The target is a BolA family transcriptional regulator from Myxococcia, possibly a single domain of it: MYGFIEQKLNQAFPDSQIDIRDTTGGGDHFAVEIESSAFEGKSRIEQHRMVYDALGERVGHEIHALALRTKCPS

The starting binder is a nanobody, numbered sequentially along its chain: QVQLVESGGGLVQPRGSLRLSCAASGFTYLISIVSWYRQAPGKEREMVSTIEIGDGSTNYSDSVKGRFTISRDNAKNTVYLHMNSLKPEDTAVYYCNALAGRRYPWGQGTQVTVSS

Predicted structure:
Amino acid sequence: MYGFIEQKLNQAFPDSQIDIRDTTGGGDHFAVEIESSAFEGKSRIEQHRMVYDALGERVGHEIHALALRTKCPS
Amino acid sequence: QVQLVESGGGLVQPRGSLRLSCAASGFTYLISIVSWYRQAPGKEREMVSTIEIGDGSTNYSDSVKGRFTISRDNAKNTVYLHMNSLKPEDTAVYYCNALAGRRYPWGQGTQVTVSS
Repeated sequence: MYGFIEQKLNQAFPDSQIDIRDTTGGGDHFAVEIESSAFEGKSRIEQHRMVYDALGERVGHEIHALALRTKCPS
Repeated sequence: QVQLVESGGGLVQPRGSLRLSCAASGFTYLISIVSWYRQAPGKEREMVSTIEIGDGSTNYSDSVKGRFTISRDNAKNTVYLHMNSLKPEDTAVYYCNALAGRRYPWGQGTQVTVSS
């Protein structure tokens, strides 16, 4: 799942800075921090929805748990 | 799946206080943002407050800033809305909502009535 998350987020947010951690080592629990200019002017809810939409149907399945933080560039 | 149950609504005097609770159960591992909304009769549902689970960041609508506080008890999977200095215009059904991955469940609502 690490490679899948990396690939999908880079495709959806090509100017982003992405930190992905497999928090258990089991390939299904992740912490993701993503900074992207695409989030500027968006509500926090909208920013999170954009990330979940990029990851798609595997959220809640192969991606069993996801601790998500979104940031706008400083 | 995620279920949300609100509680703590009721009748209160102006300038009084209430604490609402939003208890989450089921598959809570994907909840990233919890929000309170309210809807008064004949009006659109409006955002009141949000809390981000990851870093505890909060946001408030202008109409409630300085009077309402959102907080979370991680051990209980419960989000609170502490309402102070209540006004008749705060009368509404209060709903909690969670962003849980690609799902966006709502609670059933709890009535808050501030007597004039």

Every structure and outcome described here is a computational prediction, and none comes from an experiment.

What does G54F, in the binder's CDR2, do to the predicted strength of the complex? It strengthens it greatly. Glycine has no side chain and only grazes the target's R69, whereas phenylalanine lies against both A67 and R69 on a target strand. The ring probably covers surface that was left bare, since an alanine methyl and the long stem of an arginine both suit an aromatic neighbor. The binder's Y104 also gains contact with the target's R49. G54F is carried forward.

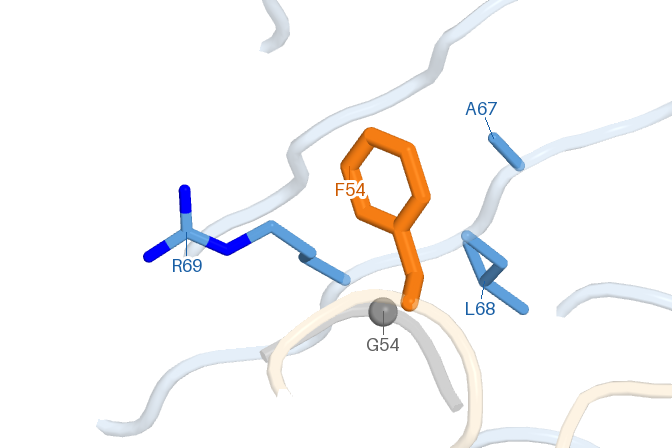
G54F beside the target's A67, L68 and R69, with the old side chain in gray, the new one in orange and target residues in blue. Throughout, dashed lines are the polar contacts of just the one model drawn; some don't hold up in repeat predictions, and the text doesn't count them.

Would you expect Y29R+D55I to loosen the binder's hold on the target? Yes, the predicted hold loosens. In CDR1, Y29 rests against the target's H64 and A65, and arginine keeps only A65. In CDR2, isoleucine settles against the target's R69, which D55 merely brushes. Losing an aromatic ring could be the cost, as could losing a negative charge near an arginine, but the two changes come together and cannot be judged apart. Neither is kept.

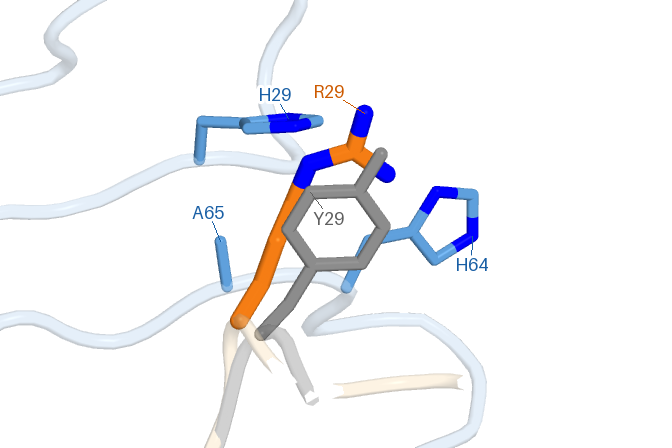
Y29R with the target's H29, H64 and A65.

Does L99H, in CDR3, improve predicted binding, or is it a liability? It is a serious liability. Leucine nestles among I45, H48, R49 and Y52 on a target helix. With histidine, the model finds no reliable placement for the binder, so there are no new contacts to inspect. A flat, more polar ring may be a poor substitute for leucine in these surroundings. L99 stays.

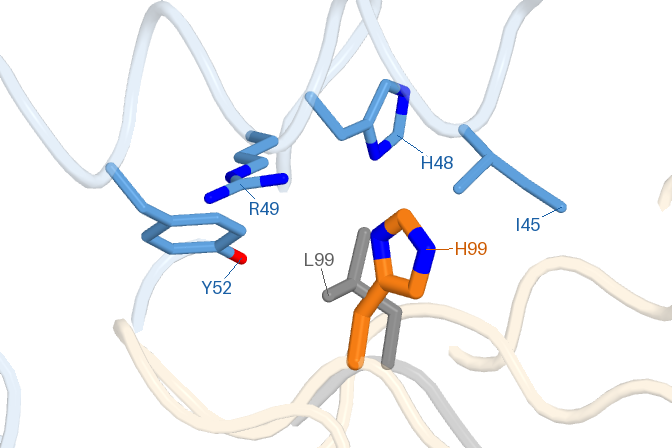
L99H with the target's I45, H48, R49 and Y52.

How does I33Y, in CDR1, affect the computed binding strength? It decreases sharply. I33 sits against the target's R44, I45 and H48, along the same helix that the binder's L99 touches. The tyrosine version yields no trustworthy docked structure. One plausible reading is that the space suits a compact aliphatic side chain and cannot take a long ring with a hydroxyl tip. The change is dropped.

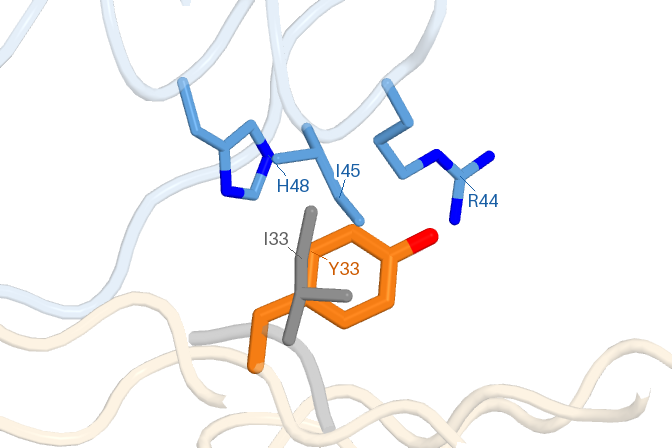
I33Y with the target's R44, I45 and H48.

What does I33V do to the modelled complex? It weakens it severely. Valine keeps isoleucine's branched, nonpolar character and is just one carbon smaller, yet again the binder cannot be placed with confidence. With both a larger and a smaller residue faring badly, the fit against the target's R44, I45 and H48 seems to depend on exact size and shape. I33 remains.

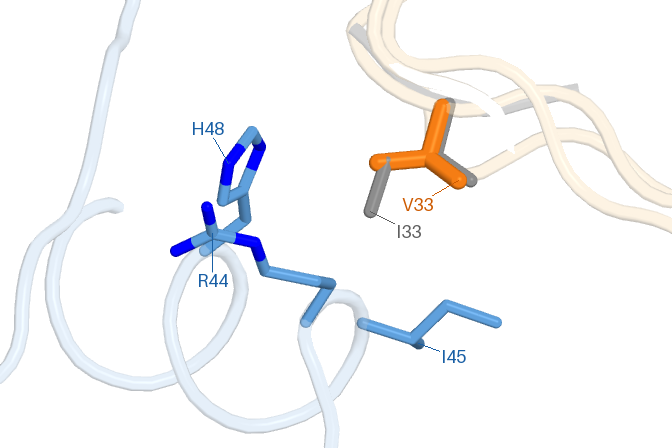
I33V with the target's R44, I45 and H48.

Would you expect Y104E, in CDR3, to loosen the binder's grip? No, it is predicted to tighten it. Tyrosine leans on the target's I45 and R49. Glutamate gives up that packing and forms a salt bridge with R49, pairing its negative charge with the arginine's positive one. At this spot the charge pair appears to be worth more than the ring. Y104E joins G54F in the best design so far.

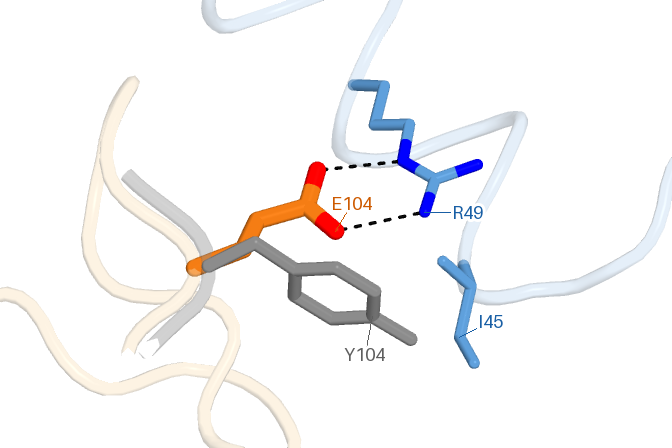
Y104E with the target's I45 and R49.

With E104 in place, does L99H help predicted binding or harm it? It harms it badly. This candidate does give a structure to examine: histidine touches the target's I45 but loses leucine's contacts with H48, R49 and Y52. That thinner coverage of the helix may be what costs it here, and leucine is retained.

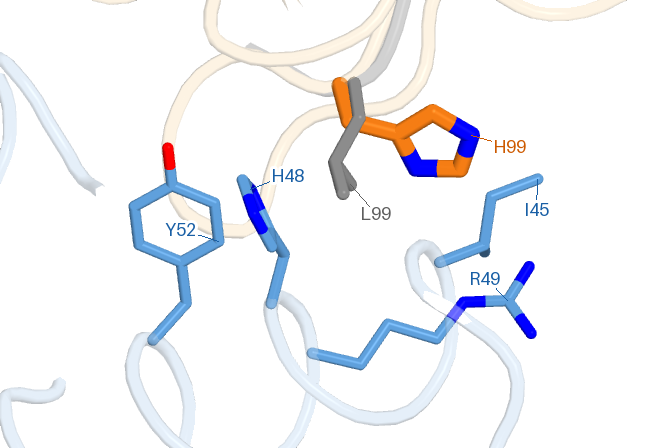
L99H with the target's I45, H48, R49 and Y52.

What is the impact of L30G+I33F, both in CDR1, on predicted binding strength? It falls steeply. Glycine removes the side chain with which L30 meets the target's V59, G60 and A65, while phenylalanine puts a ring where I33 meets R44, I45 and H48. No dependable arrangement of the complex emerges. The result agrees with the earlier sensitivity of position 33, but either change could be responsible, and both are discarded.

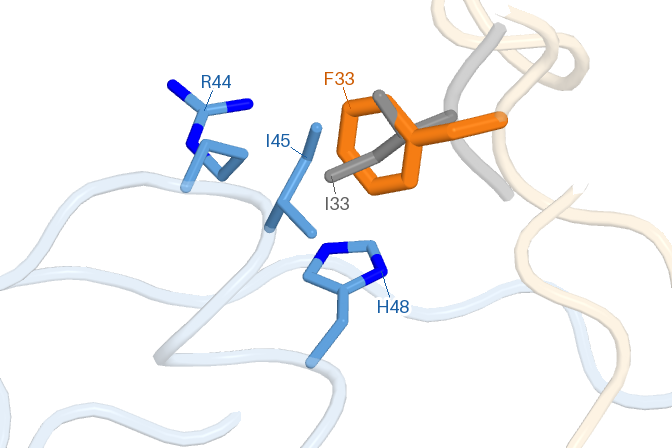
I33F with the target's R44, I45 and H48.

What does F27L, in CDR1, do to the computed strength of the complex? Nothing notable. Phenylalanine contacts the target's H64, in a loop, while leucine only skims nearby G60. The binder's L30 also loses touch with the target's V59 and A65. Since the outcome hardly moves, these particular contacts seem dispensable. The best design so far keeps F27.

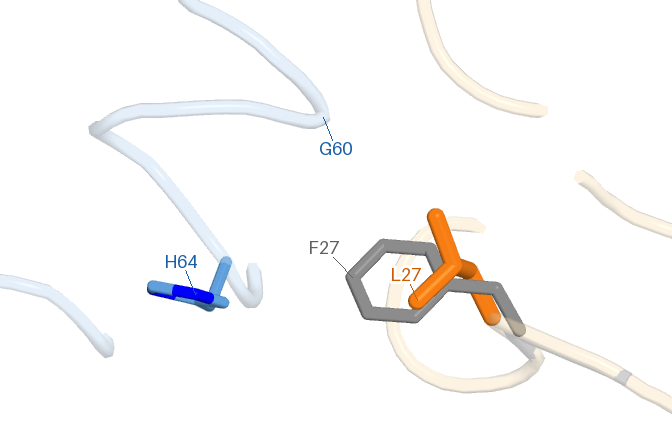
F27L with the target's G60 and H64.

Would you expect E52D, in CDR2, to loosen the hold? Yes, in the prediction it does. The binder's E52 both lies along the target's R44 and forms a salt bridge with it. The shorter aspartate keeps the bridge but loses the packing, and the binder's D55 gains its own bridge to R44. Even that added charge pair does not rescue the candidate, which suggests that close nonpolar contact with the arginine matters at position 52. The change is set aside.

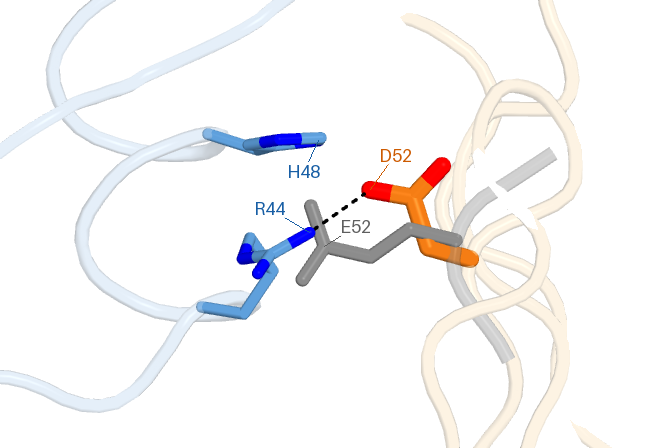
E52D with the target's R44 and H48.

Is L30W an asset or a liability for predicted binding? It is a major liability. Leucine touches the target's V59, G60 and A65. Tryptophan keeps G60, moves onto H64 and makes a hydrogen bond to the H64 backbone, but leaves V59 and A65. Those same contacts vanished harmlessly with F27L, so their loss is an unconvincing explanation. The bulky ring may instead be hard to accommodate beside this target loop. L30 is retained.

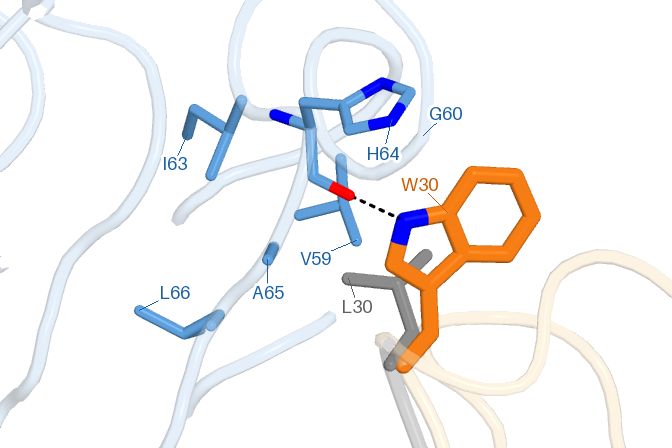
L30W with the target's V59, G60, I63, H64, A65 and L66.

How does I33V affect computed binding strength now that the binder carries E104? Binding strength drops a long way, as it did before. This time the contacts are visible: valine still meets the target's I45 and H48 but no longer reaches R44. Isoleucine's extra carbon seems to be needed to span this patch, so I33 stays.

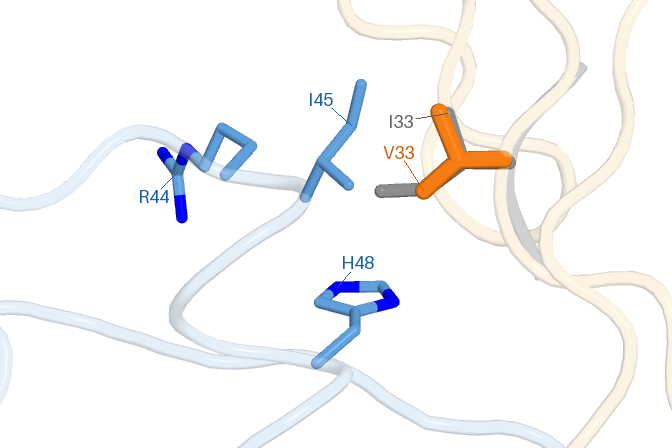
I33V with the target's R44, I45 and H48.

What does T28I, in CDR1, do to the predicted strength of the complex? It strengthens it. Neither threonine nor isoleucine makes a lasting contact with the target, so the contacts do not explain the gain. An effect on the shape of the binder's loop is possible, though only a guess. T28I is added to the best design so far.

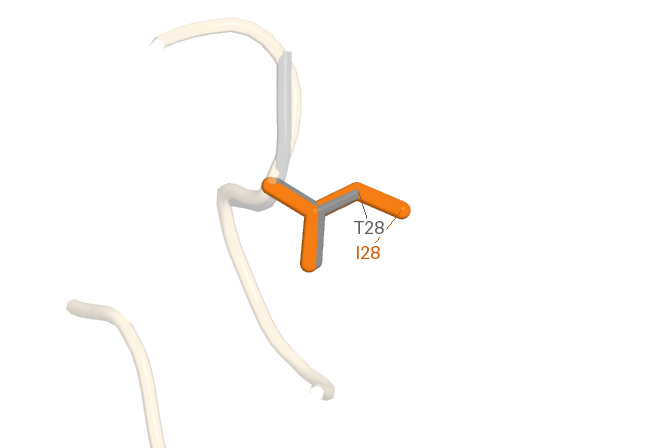
T28I, with no target residue close enough to be drawn.

Would you expect L99H to loosen the hold of the binder that now includes I28? Yes, the modelled hold is much looser. Histidine again keeps the target's I45 and gives up H48, R49 and Y52. The change at position 28 evidently does not make up for this, and the candidate is rejected.

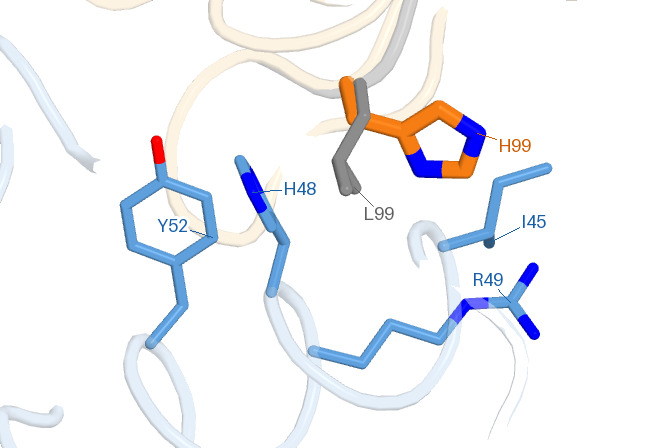
L99H with the target's I45, H48, R49 and Y52.

Does E52P+L99H improve predicted binding, or is it a liability? It improves binding. Proline loses the salt bridge to the target's R44 but stays in close contact with that residue, while histidine once more touches only I45. The surrounding interface shifts too. The binder's T50 now meets the target's I45, its L30 trades V59 and A65 for G60 and H64, and its F27 leaves H64.

L99H alone does badly in this very background, so the outcome depends on having proline as well. Perhaps the rigid residue reshapes CDR2 and lets the binder sit in a way that tolerates histidine. E52P is never tried alone, however, so whether histidine contributes or is merely tolerated is unknown. Both changes are carried forward.

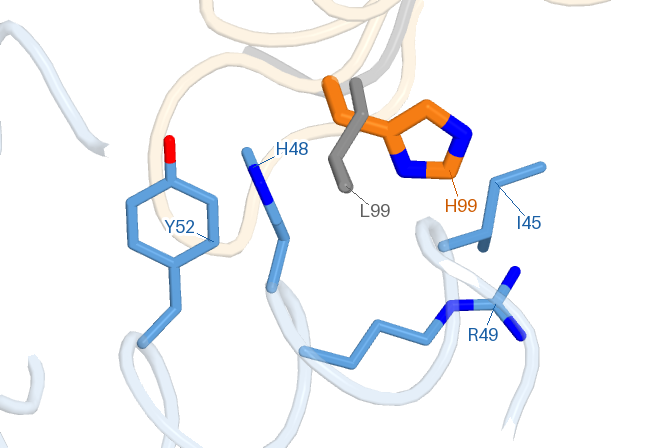
L99H with the target's I45, H48, R49 and Y52.

What is the effect of G101V, in CDR3, on predicted binding strength? It decreases greatly. Glycine only brushes the target's Y52 and V59, and valine presses against both. The binder's L30 gains a backbone hydrogen bond to Y52 and contact with A65, but loses G60, and its R102 comes away from the target's Y52 and G56. Valine may displace its neighbor or restrict a backbone that needs glycine's freedom, so filling a gap can cost more than it gains. G101 stays.

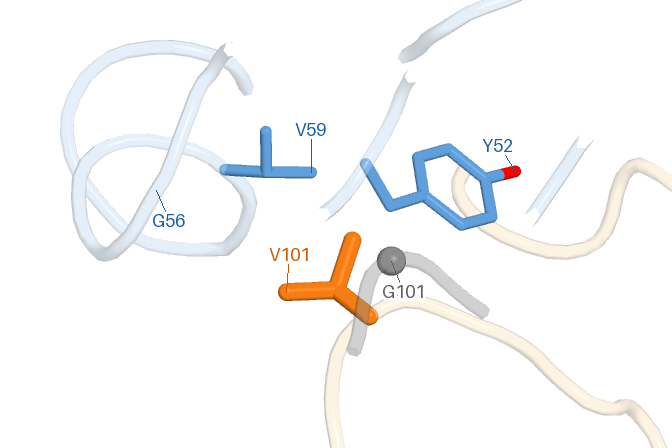
G101V with the target's Y52, G56 and V59.

The best design overall carries T28I+E52P+G54F+L99H+Y104E. It is predicted to bind far better than the starting nanobody, and its interface is modelled with confidence.

Its sequence is: QVQLVESGGGLVQPRGSLRLSCAASGFIYLISIVSWYRQAPGKEREMVSTIPIFDGSTNYSDSVKGRFTISRDNAKNTVYLHMNSLKPEDTAVYYCNAHAGRREPWGQGTQVTVSS

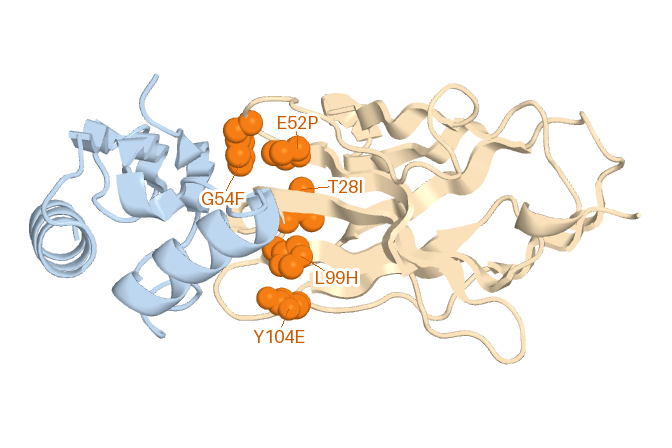
The whole final complex, with the target in pale blue, the binder in pale orange and the side chains that differ from the start as orange spheres.

On the target helix running from R44 to Y52, the predictions favor closely fitted packing flanked by charge pairs. The binder's I33 covers R44, I45 and H48, while its S32, never varied, hydrogen bonds to H48 and Y52. Glutamate at binder position 104 pairs with the target's R49, and the binder's D55 pairs with R44. Position 52 seems to need a side chain that lies against R44, even an uncharged one. Position 99 favors leucine over histidine when 52 is glutamate, and histidine succeeds only alongside proline.

Along the target's strand, the predictions favor an aromatic ring at binder position 54, over A67 and R69. The binder's Y29 touches A65 and makes a backbone hydrogen bond with L66. Beside the target's loop, they favor leucine at binder position 30 and glycine at 101, with R102 resting on the target's Y52 and G56. Isoleucine at 28 is preferred for reasons the contacts do not reveal, and position 27 accepts phenylalanine or leucine.

The predictions argue against shrinking or enlarging I33, tryptophan at 30, aspartate at 52, valine at 101, the pair Y29R+D55I, and L99H on its own.